Biochemist: The target is the addiction module antidote protein HigA, from Pseudomonadota: MKNLEALHPGMVLKTMFLEPLKLSVYRVAKDIHVPQTRLSQIIAGERAITPDTALRLSKYFGLEEIFWLELQAVYDLAKQKALMKEELDAIQPFQPKNL

The starting design is a nanobody, numbered sequentially along its chain: QVQLVESVGGLVQPGDSLRLSCAASGPGFDDYTMAWFRQVPGKEREFVSHIRPDGETNYADSVEGRFTISRDSAKRTVYLQMNTLAPEDTAAYYCAALRINWRDSGRGRAALSWGQGTLVTVSS

This is the structural model for those sequences.
């Protein structure tokens, strides 16, 4: 099974940016002007990336502004779908009158 | 946009070696950081290794000294040589590509792409 949408954006931040670039959580938090605990929790998968944090990280790393929010939304949707699959399957799509 | 195709994995015994490859299609291979991740069912996906465009490599502690990542620009391919395999290395292995356009910060974009994954099983 391949469920790449379930990857928490904090793992991407840690393994594709911080570790390869040898950046500490302390250094990044200082440079983007957020509390260190915010980034630590994101990397641990305990905290979502909000629009505020996403904009700061995208600016810092030279990424498109939407980058982190797309990762977060994909993760959130994958997690939520797993929790409510049966409920979603019970919803019938709206069908306009047989037009 | 890059498409990634991993080689077929395999079933091996402890102590064996196996080489995975990941072919990238699309332009700009030399601008990507290429990486390998792995996932054991029921666990989080974990970082294995990456290789940056300048050739610098990094490894998770659990595989350092046993695994080697490399890239071949002519073949547009990244490799993972896995030596001294142990049952703990059993996982689905995923190739990933991250493109960072540092010089184009206003229009630059990172494209994060994943392969479909390939199963490596190390029997006990």
């Amino acid at each position: 099974m391949k469920n790449l949408e379930a990857l928490h954006p904090g793992m991407v931040l840690k393994t594709m940016f911080l570790e390869p670039l040898k950046l500490s959580v302390y250094r990044v938090a200082k440079d983007i002007h957020v509390p260190q605990t915010r980034l630590s929790q994101i990397i641990a998968g305990e905290r979502a990336i909000t629009p505020d944090t996403a904009l700061r990280l995208s600016k810092y790393f030279g990424l498109e502004e939407i980058f982190w929010l797309e990762l977060q939304a994909v993760y959130d949707l994958a997690k939520q779908k797993a929790l409510m699959k049966e409920e979603l399957d019970a919803i019938q799509p709206f069908q306009p009158k047989n037009l | 946009q890059v498409q990634l195709v991993e080689s077929v994995g395999g079933l091996v015994q402890p102590g064996d070696s196996l080489r995975l490859s990941c072919a990238a299609s699309g332009p700009g291979f030399d601008d990507y950081t290429m990486a390998w991740f792995r996932q054991v069912p029921g666990k989080e996906r974990e970082f294995v290794s990456h290789i940056r465009p300048d050739g610098e490599t990094n490894y998770a502690d659990s595989v350092e000294g046993r695994f080697t990542i490399s890239r071949d620009s002519a073949k547009r391919t990244v490799y993972l040589q896995m030596n001294t395999l142990a049952p703990e290395d059993t996982a689905a292995y995923y190739c990933a590509a991250l493109r960072i356009n540092w010089r184009d910060s206003g229009r630059g974009r990172a494209a994060l792409s994943w392969g479909q994954g390939t199963l490596v099983t190390v029997s006990s």

How does it sit?

Structural biologist: The predictions give it no settled place on HigA. All structures and binding effects here are computed, not measured, however plausible they sound.

Biochemist: What does A35D+N101Y+R109H do, across CDR1 and CDR3?

Structural biologist: It is predicted to bind worse than the start. It adds an acid and an aromatic ring and gives up an arginine, but neither design docks reliably, so contacts cannot explain the drop.

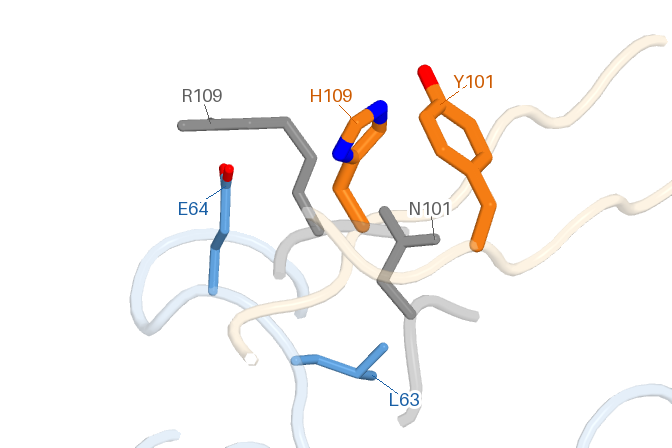
R109H and N101Y near target L63 and E64, with old side chains gray, new ones orange and target residues blue. These views use one predicted model apiece and draw its polar contacts as dashes; some don't hold up in repeat predictions, and the text doesn't count them.

Biochemist: And R52L in CDR2, with L98Y+I100M in CDR3?

Structural biologist: That scores below the start. Trading a charge for leucine and swapping two branched side chains still leaves the placement uncertain.

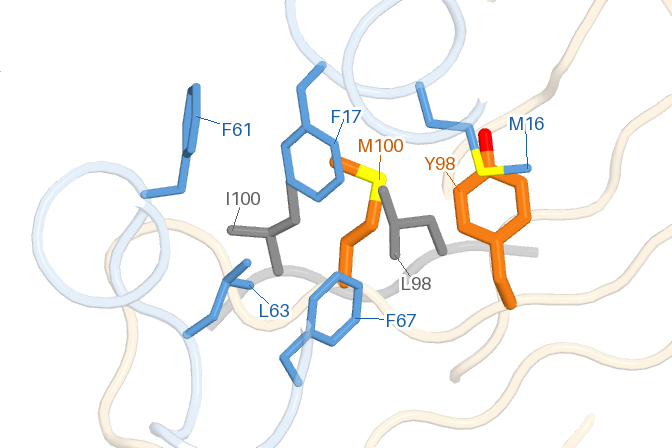
I100M and L98Y with target M16, F17, F61, L63 and F67.

Biochemist: What about E56S+N101P+S105D?

Structural biologist: Computed binding is about unchanged. An acid leaves CDR2, while CDR3 gains one along with a proline. No dependable pose emerges, and the start is kept.

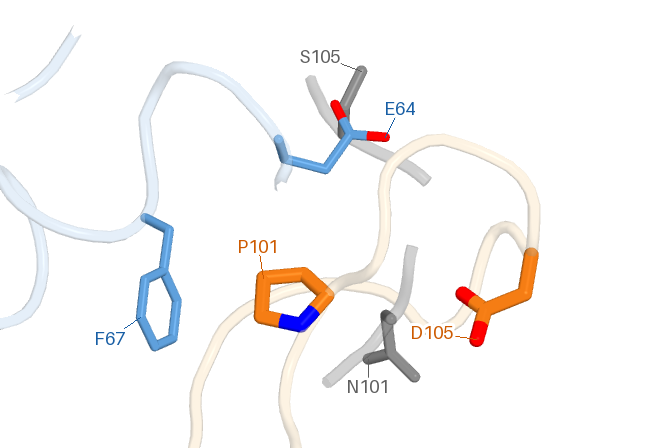
N101P and S105D with target E64 and F67, the old binder laid onto the new pose.

Biochemist: H50L alone, in CDR2?

Structural biologist: It is predicted to be tolerated, with no gain, and is not kept. Leucine removes histidine's hydrogen-bonding ability, but there is no defined interface to judge that against.

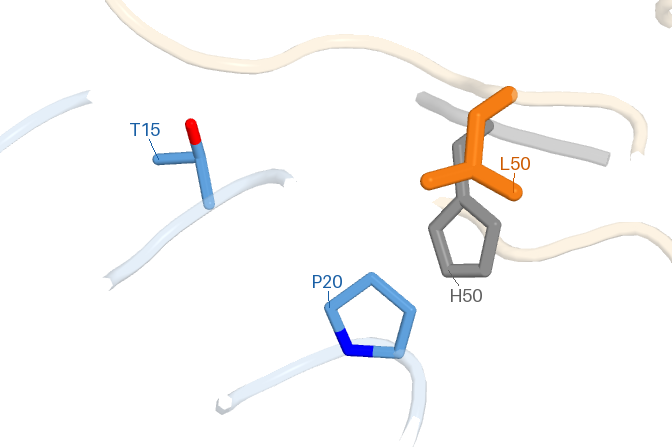
H50L with target T15 and P20.

Biochemist: And L98Y by itself?

Structural biologist: Computed binding goes down. Here the loss belongs to one mutation. The larger, more polar tyrosine may fit less well, though an unresolved pose cannot show why.

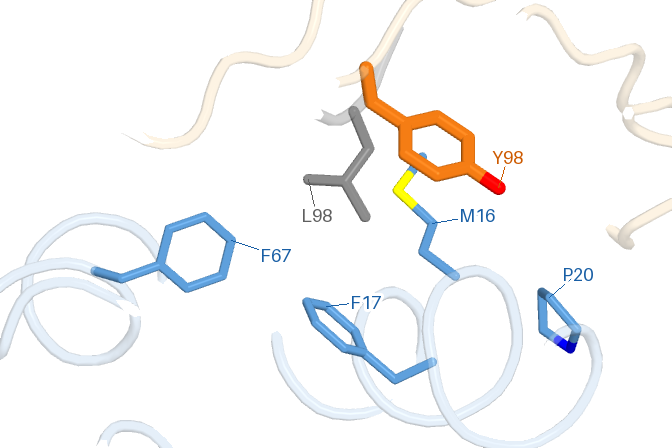
L98Y with target M16, F17, P20 and F67.

Biochemist: How about L98V+L112I in CDR3?

Structural biologist: This design is expected to be a weaker binder than the start. Both positions stay hydrophobic but now branch next to the backbone. Shape may matter, although there are still no trustworthy contacts.

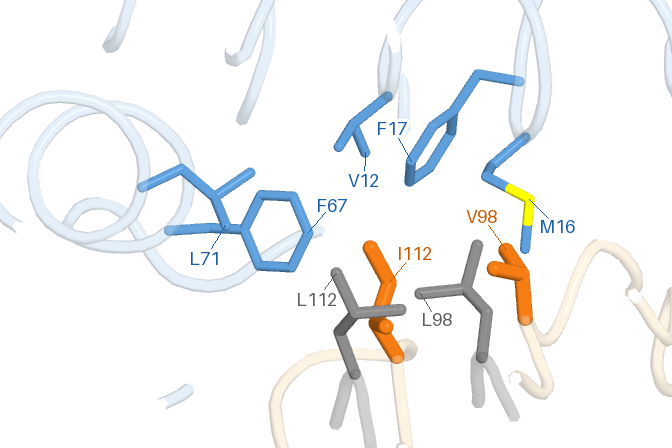
L112I and L98V with target V12, M16, F17, F67 and L71.

Biochemist: What happens with R52P+A110M+A111Q?

Structural biologist: It is predicted to bind far better and becomes the best design so far, with a well-defined pose. In CDR2, P52 rests against target P20. In CDR3, M110 nestles among target F17, L21, F61 and L63, while Q111 makes no lasting contact. A long, flexible, nonpolar methionine suits that cluster and plausibly anchors the loop, but the three mutations share the credit.

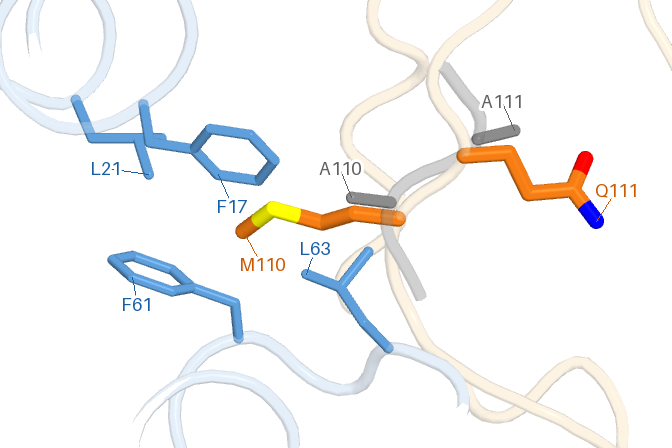
A110M and A111Q with target F17, L21, F61 and L63, the old binder laid onto the new pose.

Biochemist: From there, P52Q+N58Y+M110P?

Structural biologist: It scores below the best design so far, and the pose shifts. Q52 loses the contact with target P20, and Y58 loses asparagine's hydrogen bond to target E19. P110 leaves the hydrophobic cluster for target F67 and E70.

Binder I100 picks up target F17 and F67, and binder N101 forms a backbone hydrogen bond with target E64. These apparently do not compensate, especially as binder T33 and E44 also let go of target P20 and Y75, respectively.

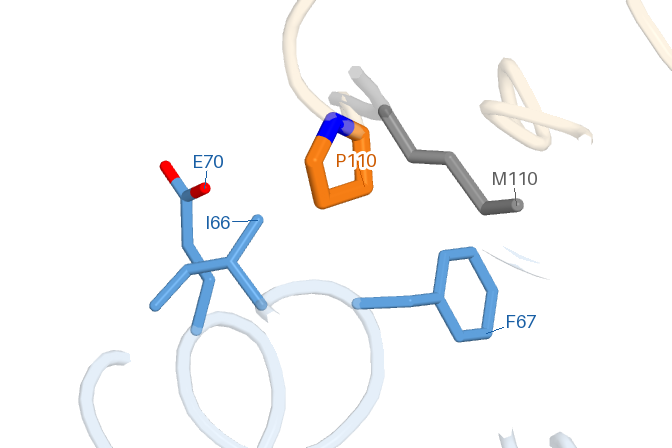
M110P with target I66, F67 and E70, the old binder laid onto the new pose.

Biochemist: And D54E+I100L+R107I?

Structural biologist: The combination is predicted to be damaging. In CDR2, D54 has a salt bridge with target K22 that the longer E54 does not keep. Position 100 touches target L21 either way, and 107 has no regular partner in either form. The lost bridge is the likeliest cause, suggesting that length matters as well as charge.

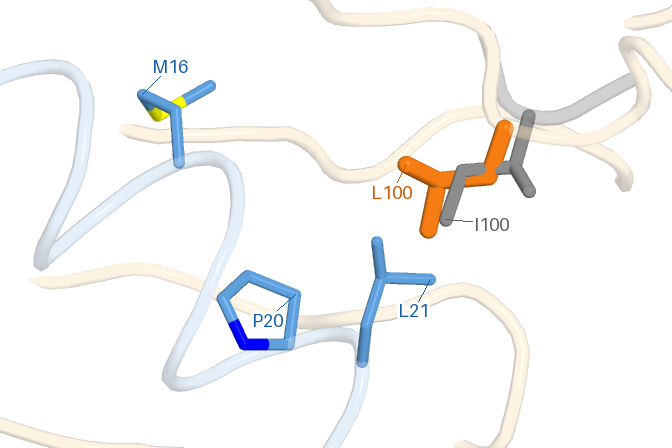
I100L with target M16, P20 and L21.

Biochemist: What about N58D+R107K+M110I?

Structural biologist: Computed binding goes down sharply, and the placement becomes uncertain. Aspartate would put a negative charge where N58 hydrogen-bonds to the acidic target E19. Isoleucine is shorter and more rigid than methionine and may fill the hydrophobic cluster poorly. Either could matter more than the conservative swap at 107.

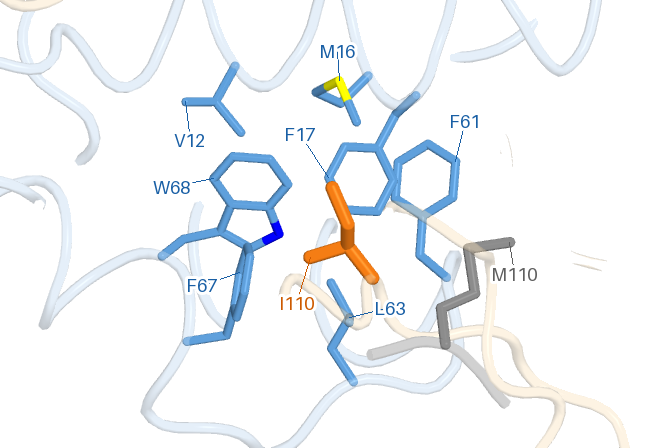
M110I with target M16, F17, F61, L63 and F67, the variant laid onto the earlier pose.

Biochemist: What does G108P+R109E do in CDR3?

Structural biologist: It is expected to be a stronger binder and is now the best design so far. The contacts do not explain it. G108 grazes target G62, and R109 lies against that residue with a backbone hydrogen bond, whereas P108 and E109 only brush target F61 and G62. Proline might stiffen the loop leading to M110, but the charge reversal could also contribute.

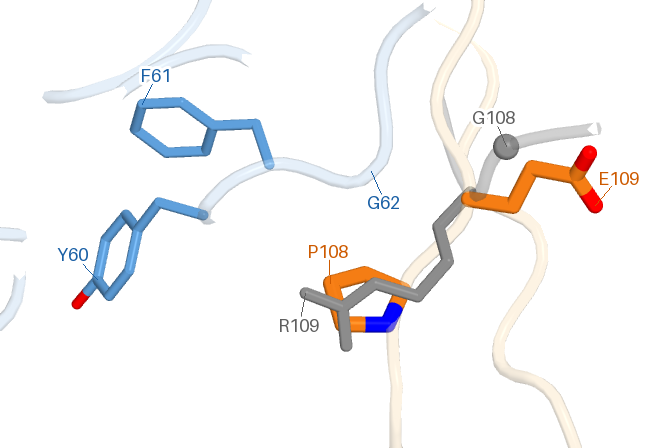
R109E and G108P with target Y60, F61 and G62.

Biochemist: T33H, in CDR1?

Structural biologist: It is predicted to bind far worse, and no reliable pose remains. Threonine sits against target P20, and histidine's larger, polar ring probably cannot fit the same space.

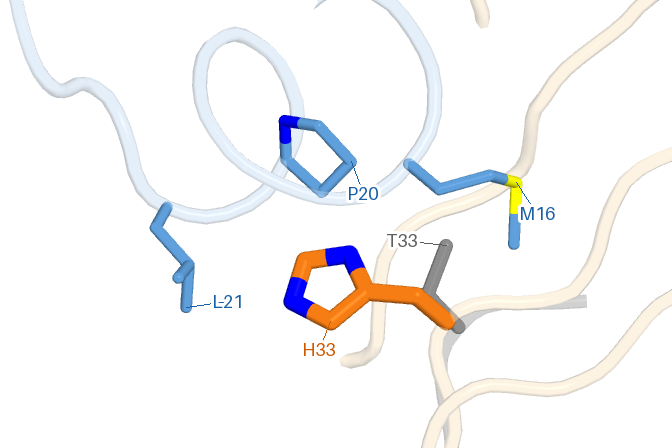
T33H with target M16, P20 and L21, the variant laid onto the earlier pose.

Biochemist: And A97I+L98E+L112E?

Structural biologist: That scores far below the best design so far and no longer docks convincingly. Binder L98 normally covers target M16 and F17, and L112 covers target M16 and F67. Burying two carboxylates against those nonpolar residues should be costly. The added bulk at 97, where alanine just reaches target M16, may play a part too.

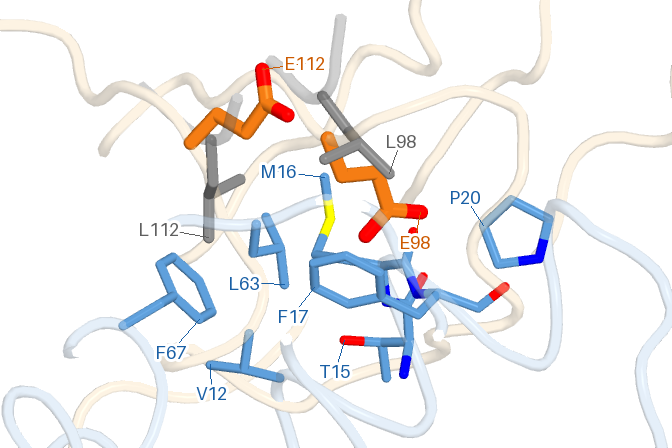
L112E and L98E with target M16, F17 and F67, the variant laid onto the earlier pose.

Biochemist: What about T33V?

Structural biologist: It is predicted to be advantageous, making this the best design so far. Valine keeps threonine's contact with target P20 and nearly the same shape, with a methyl replacing the hydroxyl. That likely suits proline's nonpolar ring better. Taken with histidine, it suggests a site that prefers a compact hydrophobic side chain.

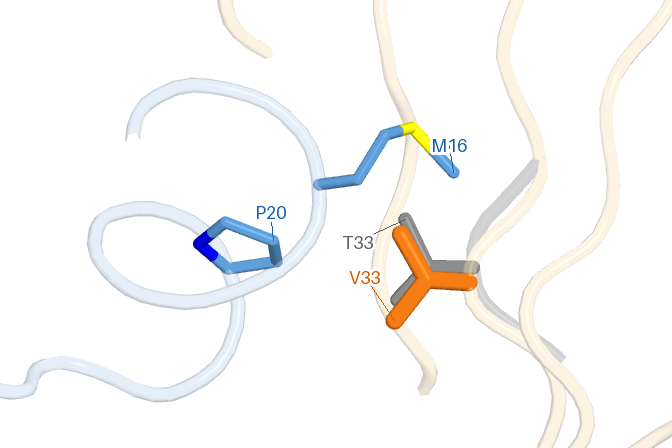
T33V with target M16 and P20.

Biochemist: How does P52W+E109R+M110A fare?

Structural biologist: It is expected to be a much weaker binder. W52 spreads across target E19, P20 and K22, but binder N58 loses its hydrogen bond to E19. Position 109 skims target F61 and G62 as before.

A110 retains methionine's backbone hydrogen bond to target G62 and its contact with L63, but cannot reach F17, L21 or F61. Binder I100 gains a contact with target L21, yet the emptied cluster probably outweighs the added packing.

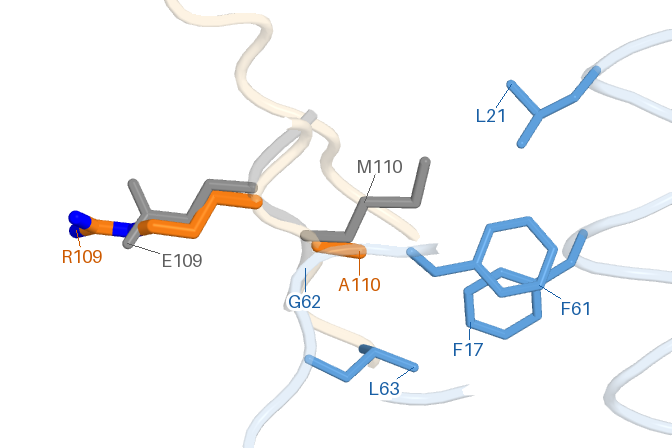
M110A and E109R with target F17, L21, F61, G62 and L63.

Biochemist: And V33N+P108G+M110P?

Structural biologist: Computed binding goes down steeply, leaving no credible pose. Asparagine would face target P20 with a polar group. Glycine removes P108, which by now packs against target F61. Proline at 110 sacrifices both methionine's reach and the backbone NH, which may be needed for bonding to target G62. Their separate costs are unknown.

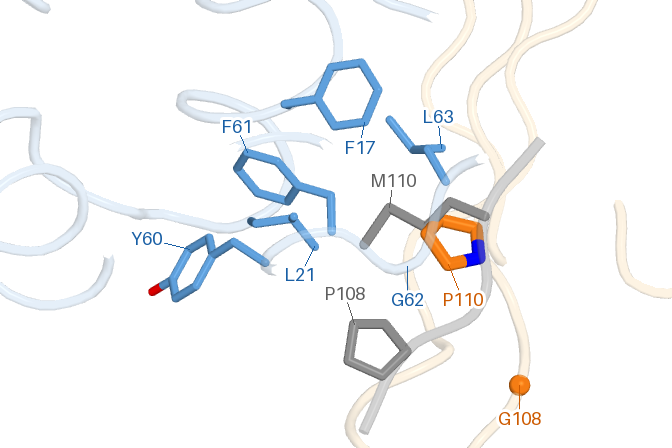
M110P and P108G with target F17, L21, F61, G62 and L63.

Biochemist: What of V33I+H50Y?

Structural biologist: It scores about level with the best design so far and is not carried forward. I33 touches target L21 as well as P20. Y50 keeps P20 and adds packing against target T15 and E19, but trades histidine's hydrogen bond to the T15 backbone for one to E19. Touching more residues brings no net predicted gain.

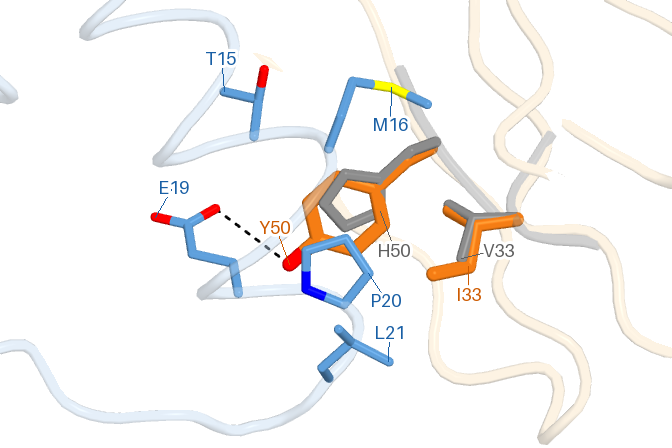
H50Y and V33I with target T15, M16, E19, P20 and L21.

Biochemist: And A97V, at the base of CDR3?

Structural biologist: It is predicted to be tolerated, without benefit, so alanine stays. Both side chains only just reach target M16, which suggests a peripheral position.

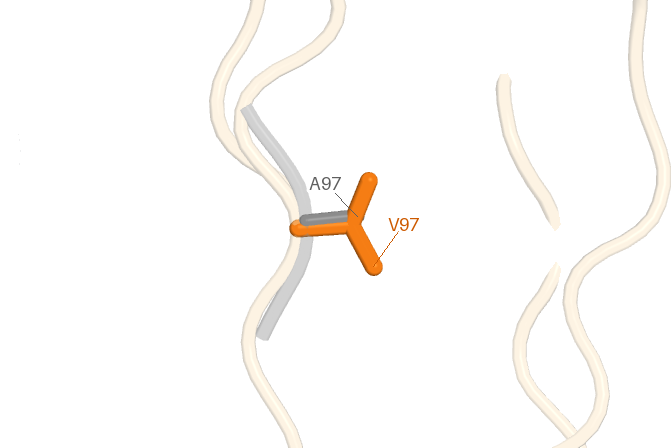
A97V, with no target residue close enough to be drawn.

Biochemist: Which design is best overall?

Structural biologist: The one carrying T33V+R52P+G108P+R109E+A110M+A111Q, predicted to bind far better than the start and with a confident interface: QVQLVESVGGLVQPGDSLRLSCAASGPGFDDYVMAWFRQVPGKEREFVSHIPPDGETNYADSVEGRFTISRDSAKRTVYLQMNTLAPEDTAAYYCAALRINWRDSGRPEMQLSWGQGTLVTVSS

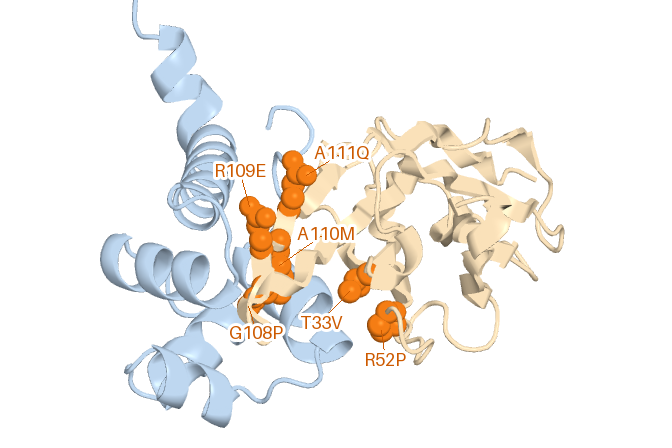
The final complex, with the target pale blue, the binder pale orange and side chains that differ from the start as orange spheres.

Biochemist: So what does HigA want from a binder?

Structural biologist: The predictions favor well-fitted nonpolar side chains over its helical face. Binder M110 reaches target F17, L21, F61 and L63, with its backbone bonded to G62 and binder P108 against F61. Leucines at 98 and 112 cover target M16, along with F17 and F67 respectively. Compact V33 and P52 meet target P20.

Polar contacts border that core. Binder D54 and E56 pair with target K22, N58 bonds to target E19, and H50 to the target's T15 backbone. The framework contributes too, though no mutation tests it. Binder F37 and F47 lie on target M11, W114 on target L4 and L7, and R45 bonds to the target's N-terminal backbone, while E44 engages target Y75 and K79.

The predictions disfavor histidine at 33 and tyrosine at 98. From combined mutations, and so less certainly, they also argue against charges at 98 and 112, an acid at 58, a longer acid at 54, and shorter side chains in place of methionine at 110.